Scientist: The target is a sterol carrier protein domain-containing protein from Lacticaseibacillus paracasei: MCATIKPYMMARIVNLKNFFYKYPAPQDAKADLVFRLHDDNIADNDGYWHLCVSDDGIELEKVEQSSESVEISIQQLSKIFMVAQTATGLARRGQIIATAEEAAELDSVRVKQSPSLVDYF

The starting design is a 68-residue minibinder: QPVLVARPLADPDAMSPDQIMLAILEAIKRAEPGLDVNDVAAIRAQREGNRFRVRLGNREFEVELRPQ

The two are predicted to dock like this:
Amino acid sequence: MCATIKPYMMARIVNLKNFFYKYPAPQDAKADLVFRLHDDNIADNDGYWHLCVSDDGIELEKVEQSSESVEISIQQLSKIFMVAQTATGLARRGQIIATAEEAAELDSVRVKQSPSLVDYF
Amino acid sequence: QPVLVARPLADPDAMSPDQIMLAILEAIKRAEPGLDVNDVAAIRAQREGNRFRVRLGNREFEVELRPQ
């Protein structure tokens, strides 16, 4: 049976710190990177963020400007962590600015089950 | 269950997905002033025309977009 396209599912991170505080990253996730997050509509999200993920958990802190950062919008970050898109795929399509290593680090943090099927909010 | 009404400044058919989600969030904040929507981690919505079934934390809302 071929389902028609619709319903339209929409997903959006609202409070970045609360989102990652509750986020069920895989046990083996590893990341230590800075991203410049663009959010035209929620100013508290807009800025540079340092993400550290280890077996001790997720730390996320707003930092001053960095010369080396992933460049990403809140819409693209929401696709990575709330919809089943990969940072590697988005970087390949030019929808975020990240090295292959940075994109792989972001992807290591993604929940192993589909984000759209996990009720962790 | 009550259907909440969102009244965005723009025509609903011309709104971006982000504009729609923020209009929905504002309508929920008006209907639930004790709910601190800024403490909510994320929002999900299933769209059926101008009606949205919305999940916000452990809460669920039904919201209709109406033009002003």

How does it sit?

Colleague: All structures and binding outcomes here are predictions, untested by experiment. The binder's second strand pairs with the target strand running from Tyr8 to Ile13, and the preceding loop hydrogen-bonds to target Val14, Asn15 and Asn18. The binder's first helix lies against target Met10, Arg12 and Asn41.

Scientist: The first round is p.Asp18Glu + p.Leu22Asn. Binder Asp18 forms a salt bridge with target Arg12 and hydrogen-bonds to Asn41 and Gln75, while Leu22 rests on target Asn41 and Ile42. What happens?

Colleague: Predicted binding is about the same, so neither stays. Glu18 keeps the hydrogen bonds but not the salt bridge. Asn22 hydrogen-bonds to target Asn41 and loses Ile42, perhaps an even trade overall.

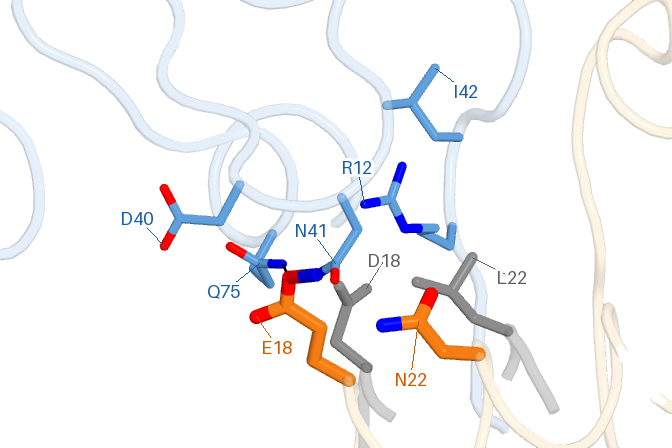
Here p.Asp18Glu + p.Leu22Asn appears near target Arg12, Asn41 and Gln75, with old side chains gray, new ones orange and target residues blue. Only one of the repeated predictions is pictured each time, with dashes for its possible hydrogen bonds; the description keeps to bonds found in a majority of the models.

Scientist: What about p.Leu25Lys + p.Val37Leu? Both original residues only graze target Val14.

Colleague: That design is predicted to bind more weakly and is dropped. Both new side chains still graze Val14, so the contacts explain little. Lysine's charge may suit that nonpolar spot poorly.

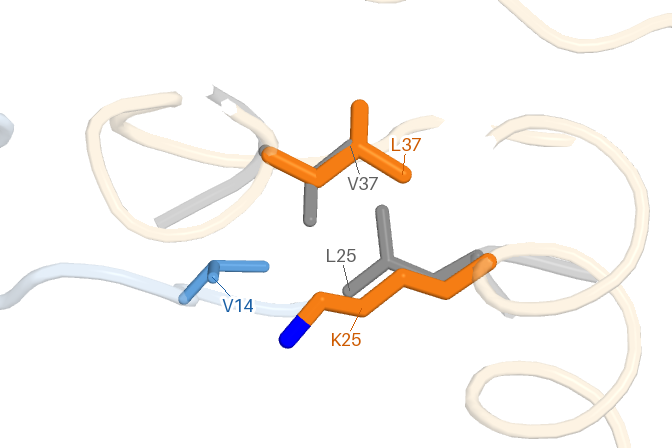
Replacements p.Leu25Lys + p.Val37Leu are shown with target Val14.

Scientist: And p.Asp18Glu alone, at the aspartate that meets target Arg12, Asn41 and Gln75?

Colleague: It is predicted to bind more tightly and becomes the working design. Glu18 keeps all three partners and still lies near target Asp39, a like charge. Its extra length may improve the geometry, a benefit that Asn22 apparently cancels in the first round.

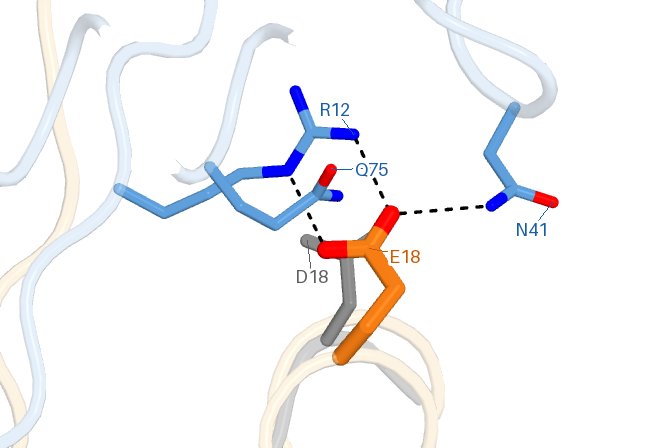
Replacement p.Asp18Glu is shown with target Arg12, Asn41 and Gln75.

Scientist: Next is p.Leu25Asn, changing the leucine that brushes target Val14.

Colleague: The model has it binding far more weakly, so leucine stays. Asn25 has no stable target contact. Binder Val40 loses its backbone bond to target Asn15, and binder Ile43 its packing against Arg12. Leucine may support the surrounding interface in a way a polar residue cannot.

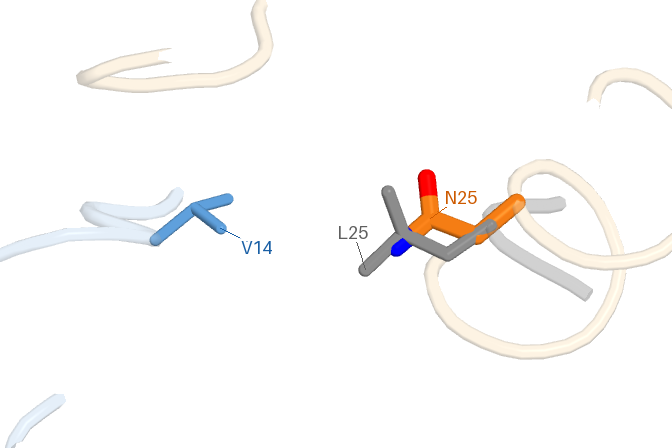
Replacement p.Leu25Asn is shown with target Val14.

Scientist: How about p.Ala41Asp + p.Arg47Phe? Binder Ala41 makes backbone bonds to target Val14 and Asn15 and touches Asn18 and Phe19. Binder Arg47 pairs with and leans on target Tyr8.

Colleague: Predicted binding hardly moves, and the pair is set aside. The backbone bonds survive. Asp41 adds a salt bridge to target Lys22, while Phe47 gives up the packing on Tyr8, so the effects may offset.

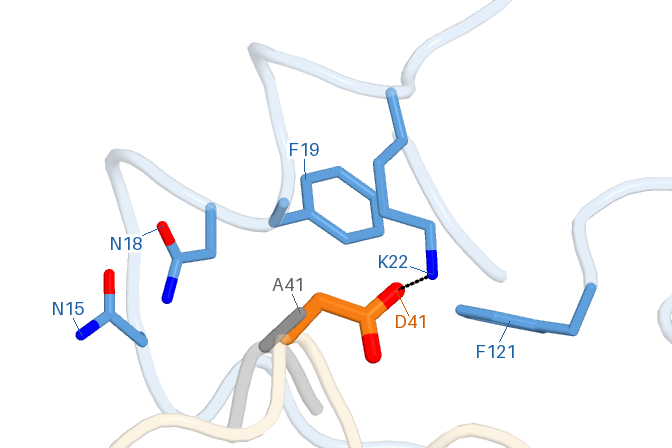
Replacement p.Ala41Asp is shown with target Asn15, Asn18, Phe19 and Lys22.

Scientist: Then p.Asn38Tyr + p.Asp39Gly? These binder loop residues hydrogen-bond to target Asn15 and Asn18, respectively, through backbone atoms.

Colleague: This version is predicted to bind more tightly and takes over as the working design. Both bonds persist, and Tyr38 reaches target Ile42. Binder Pro17, Met21 and Leu25 gain packing on target Met10, Arg12 and Val14, respectively, though Arg47 leaves Tyr8. The ring may add hydrophobic contact and glycine may relax the loop, but their shares can't be separated.

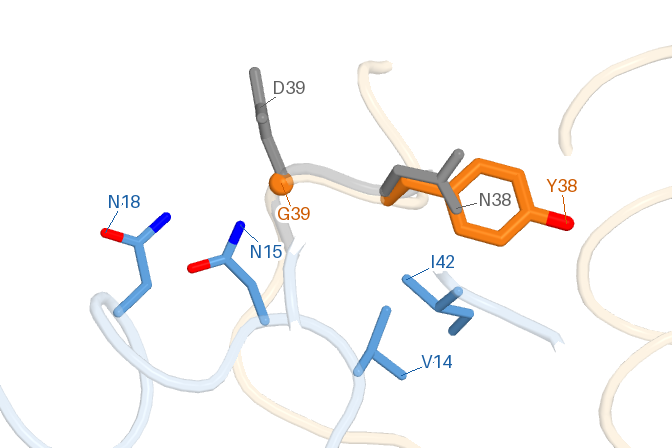
Replacements p.Asn38Tyr + p.Asp39Gly are shown with target Asn15, Asn18 and Ile42.

Scientist: What does p.Met21Leu do? That methionine covers target Met10, Ala11 and Arg12.

Colleague: Predicted binding is essentially unchanged, and methionine remains. Leu21 loses Arg12 but still covers Met10 and Ala11, which seems sufficient.

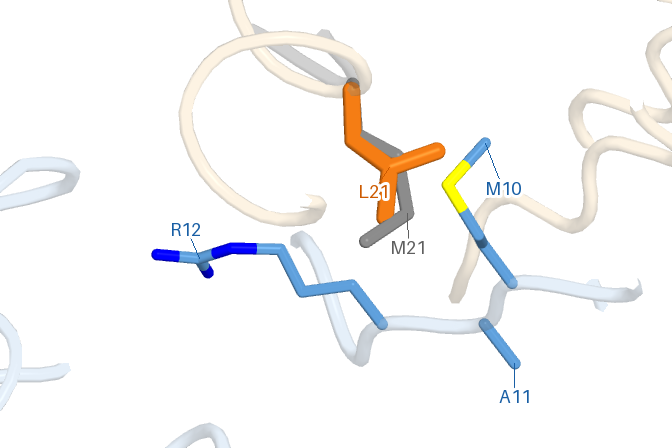
Replacement p.Met21Leu is shown with target Met10, Ala11 and Arg12.

Scientist: Now p.Arg44Met + p.Gln46Pro. Binder Arg44 touches target Ala11 and Met82, hydrogen-bonds to the backbones of Met82 and Pro115, and forms a salt bridge with Asp119. Binder Gln46 touches target Pro7.

Colleague: The pair is predicted to bind far more weakly and is discarded. The binder shifts, putting Met44 on target Met10 and Pro46 on Tyr8. Methionine cannot reproduce arginine's polar network, and proline may disturb the strand.

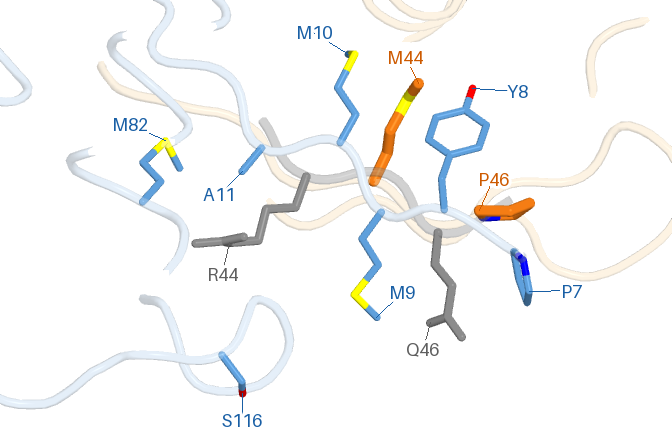
Replacements p.Arg44Met + p.Gln46Pro are shown with target Pro7, Tyr8, Met10 and Met82.

Scientist: And p.Arg44Met + p.Gln46Gly, starting from those same contacts?

Colleague: Again the prediction is far weaker binding, so neither is kept. In a shifted pose, Met44 meets target Tyr8 and Met10, and Gly46 only skims the stretch from Ile5 to Tyr8. Losing arginine is the common factor, although glycine also favors strands poorly.

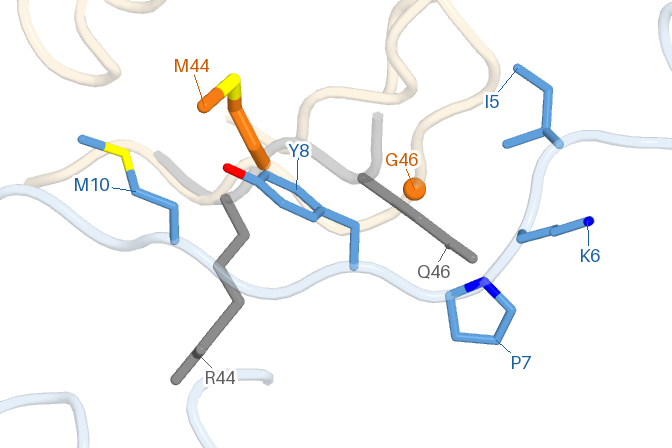
Replacements p.Arg44Met + p.Gln46Gly are shown with target Pro7, Tyr8 and Met10, the old binder overlaid.

Scientist: What of p.Glu18Gln + p.Ala41Leu? Binder Glu18 engages target Arg12, Asn41 and Gln75, and Ala41 sits against target Phe19 while bonding to Val14 and Asn15.

Colleague: They are predicted to bind more weakly and are dropped. Gln18 hydrogen-bonds to target Arg12 and Asn41 but loses the salt bridge and Gln75. Leu41 adds contacts with target Asn18, Lys22, Tyr120 and Phe121. Either the lost charge or the added bulk could be responsible.

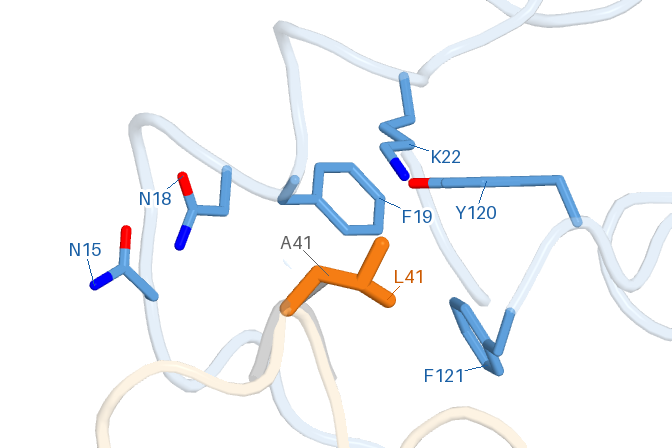
Replacement p.Ala41Leu is shown with target Phe19, Lys22, Tyr120 and Phe121.

Scientist: Does p.Val40Leu matter? That valine makes a backbone bond with target Asn15.

Colleague: Predicted binding stays level, and valine is retained. Leu40 makes the same bond, which presumably depends little on the side chain.

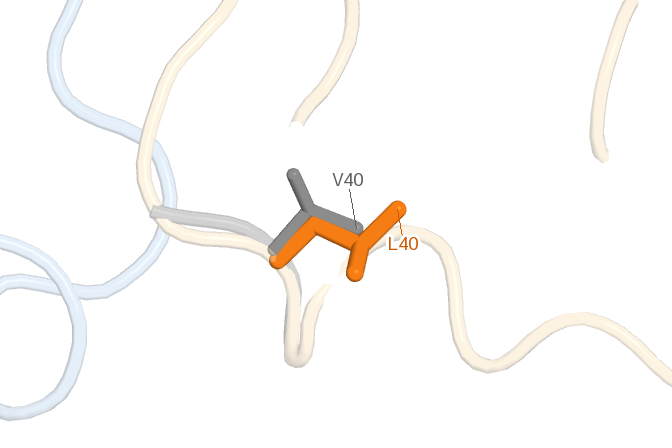
Replacement p.Val40Leu is shown with no target residue near enough to draw.

Scientist: And p.Ala42Asn, where the alanine nestles against target Phe19 and Met82?

Colleague: There is no real change in predicted binding, so alanine stays. Asn42 touches both residues too, suggesting room for a somewhat larger, polar group.

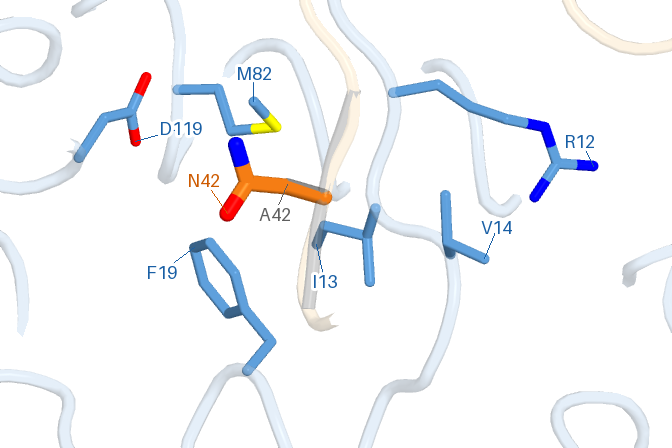
Replacement p.Ala42Asn is shown with target Phe19 and Met82.

Scientist: Consider p.Ala45Glu + p.Arg47Lys. Binder Ala45 pairs backbones with target Met10, while Arg47 has no lasting contact.

Colleague: This design is expected to bind more weakly and is not kept. The binder moves, and neither new residue holds on to the target. Glutamate may be too large or too charged to preserve the pairing, though it isn't tried alone.

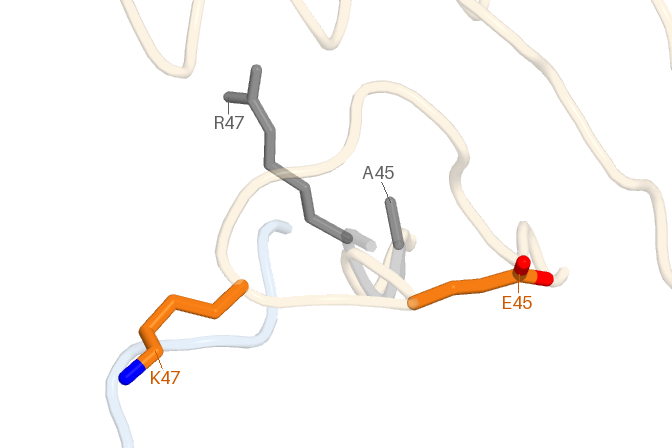
Replacements p.Ala45Glu + p.Arg47Lys are shown with the old binder overlaid and no target residue nearby.

Scientist: How does p.Ile20Gln + p.Arg44Pro fare? Binder Ile20 lies on target Met10, and Arg44 bonds to target Met82, Pro115 and Asp119.

Colleague: It is predicted to bind far more weakly and is discarded. The strand pairing slips, Pro44 lands on target Tyr8, and Gln20 scarcely reaches Met10. Proline lacks both arginine's charge and a backbone NH, and glutamine's polarity may add to the cost.

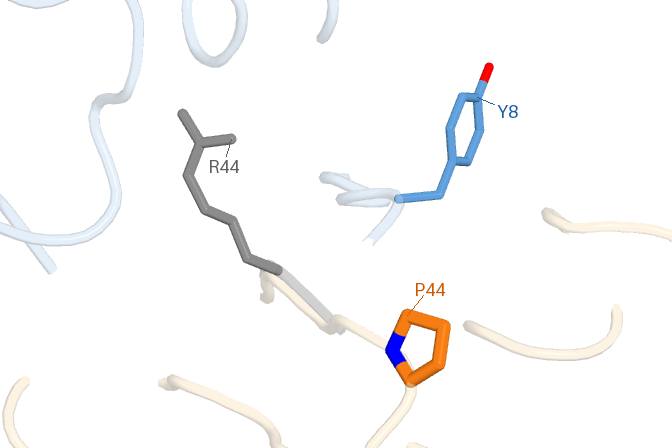
Replacement p.Arg44Pro is shown with target Tyr8, the old binder overlaid.

Scientist: What about p.Arg55Tyr? This binder arginine also forms a salt bridge with target Asp119.

Colleague: Predicted binding is much the same, and arginine remains. Tyr55 makes no stable contact, and binder Arg44 loses its bond to target Met82. This second salt bridge looks dispensable, perhaps because Arg44 already serves Asp119.

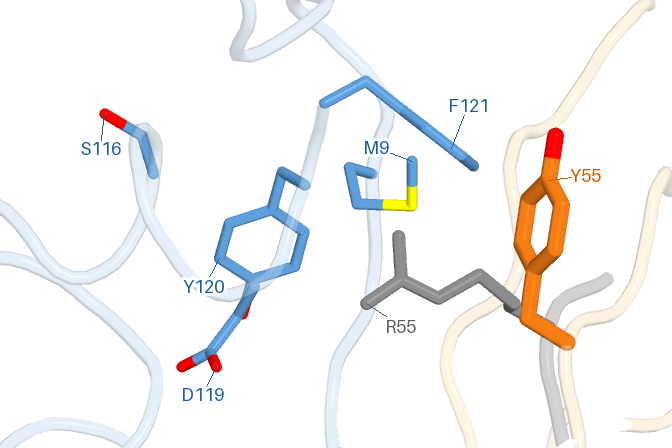
Replacement p.Arg55Tyr is shown with target Asp119, Tyr120 and Phe121.

Scientist: And p.Leu25Ala, with the leucine now resting on target Val14?

Colleague: The alanine version is predicted to bind more weakly, so leucine stays. Ala25 falls short of the target, and binder Tyr38 loses its bond to target Asn15. Together with the lysine and asparagine results, this suggests the position needs both bulk and hydrophobicity.

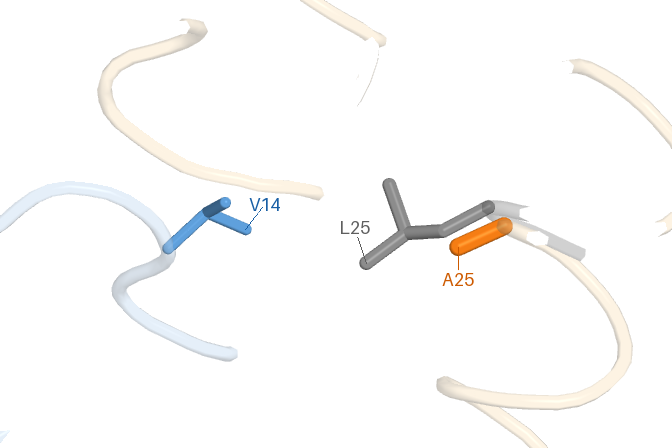
Replacement p.Leu25Ala is shown with target Val14.

Scientist: Then p.Ile43Asp + p.Ala45Val? Binder Ile43 pairs backbones with target Arg12 and packs against Arg12 and Val14, while Ala45 pairs with target Met10.

Colleague: Far weaker binding is predicted, and both are dropped. The binder shifts and both pairings vanish, leaving Asp43 just brushing target Ser116. Aspartate probably suits this hydrophobic strand position poorly, and valine may crowd position 45.

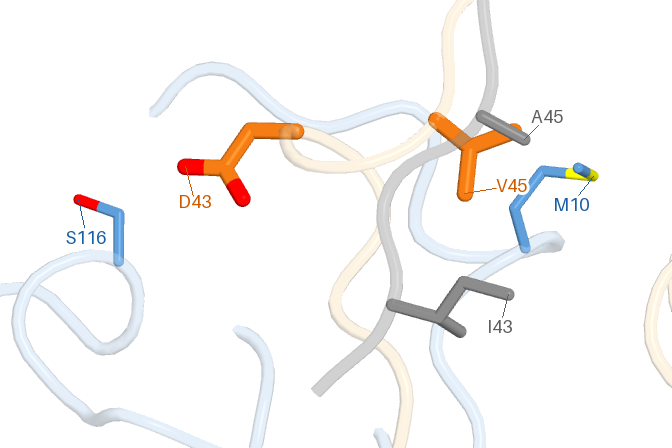
Replacements p.Ile43Asp + p.Ala45Val are shown with target Met10 and Ser116, the old binder overlaid.

Scientist: What happens with p.Gly39Tyr + p.Arg44Met? Binder Gly39 hydrogen-bonds to target Asn18, and Arg44 links target Met82, Pro115 and Asp119.

Colleague: This pair is predicted to bind far more weakly and is not kept. The displaced binder puts Tyr39 on target Phe19 and Met82, and Met44 on Pro7. The pose moves whenever Arg44 is replaced, suggesting it fixes the strand's alignment, although it never changes alone.

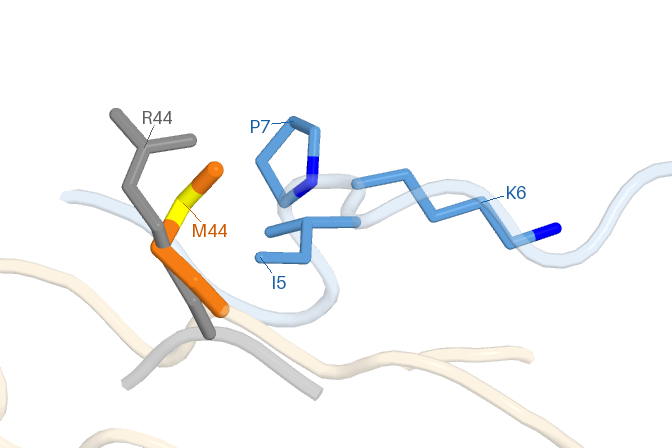
Replacement p.Arg44Met is shown with target Ile5, Lys6 and Pro7, the old binder overlaid.

Scientist: Which design is best overall?

Colleague: The one carrying p.Asp18Glu + p.Asn38Tyr + p.Asp39Gly, which has a confidently modelled interface and is predicted to bind far more tightly than the start: QPVLVARPLADPDAMSPEQIMLAILEAIKRAEPGLDVYGVAAIRAQREGNRFRVRLGNREFEVELRPQ

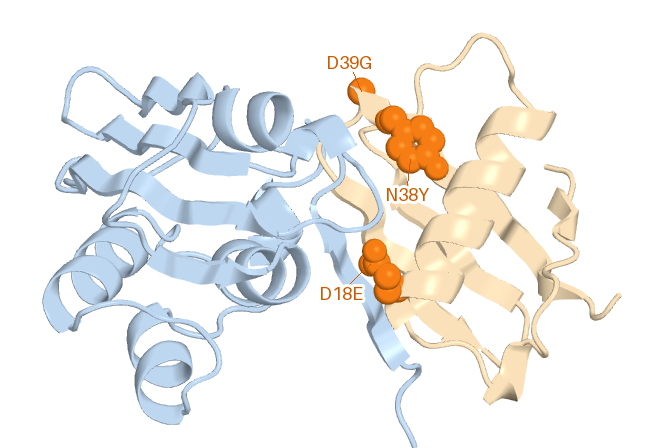
The final complex has the target pale blue, the binder pale orange and the changed side chains as orange spheres.

Scientist: So what does this target want from a binder?

Colleague: The predictions favor a strand paired with target Met10 and Arg12, with hydrophobic isoleucine at binder position 43, small alanine at 45, and arginine at 44 reaching target Met82, Pro115 and Asp119. In the binder's helix, they favor glutamate at 18 facing target Arg12, nonpolar residues at 20 and 21 over target Met10, and leucine at 25 beside target Val14. In its loop, they favor Tyr38 with Gly39, adding contact with target Ile42 while keeping the bonds to Asn15 and Asn18.

Binder positions 21, 40, 42 and 55 tolerate the replacements tried, without predicted gain. The predictions argue against a small or polar residue at 25 and, from combined replacements only, against losing Arg44 or putting proline, glycine or acidic residues into the pairing strand.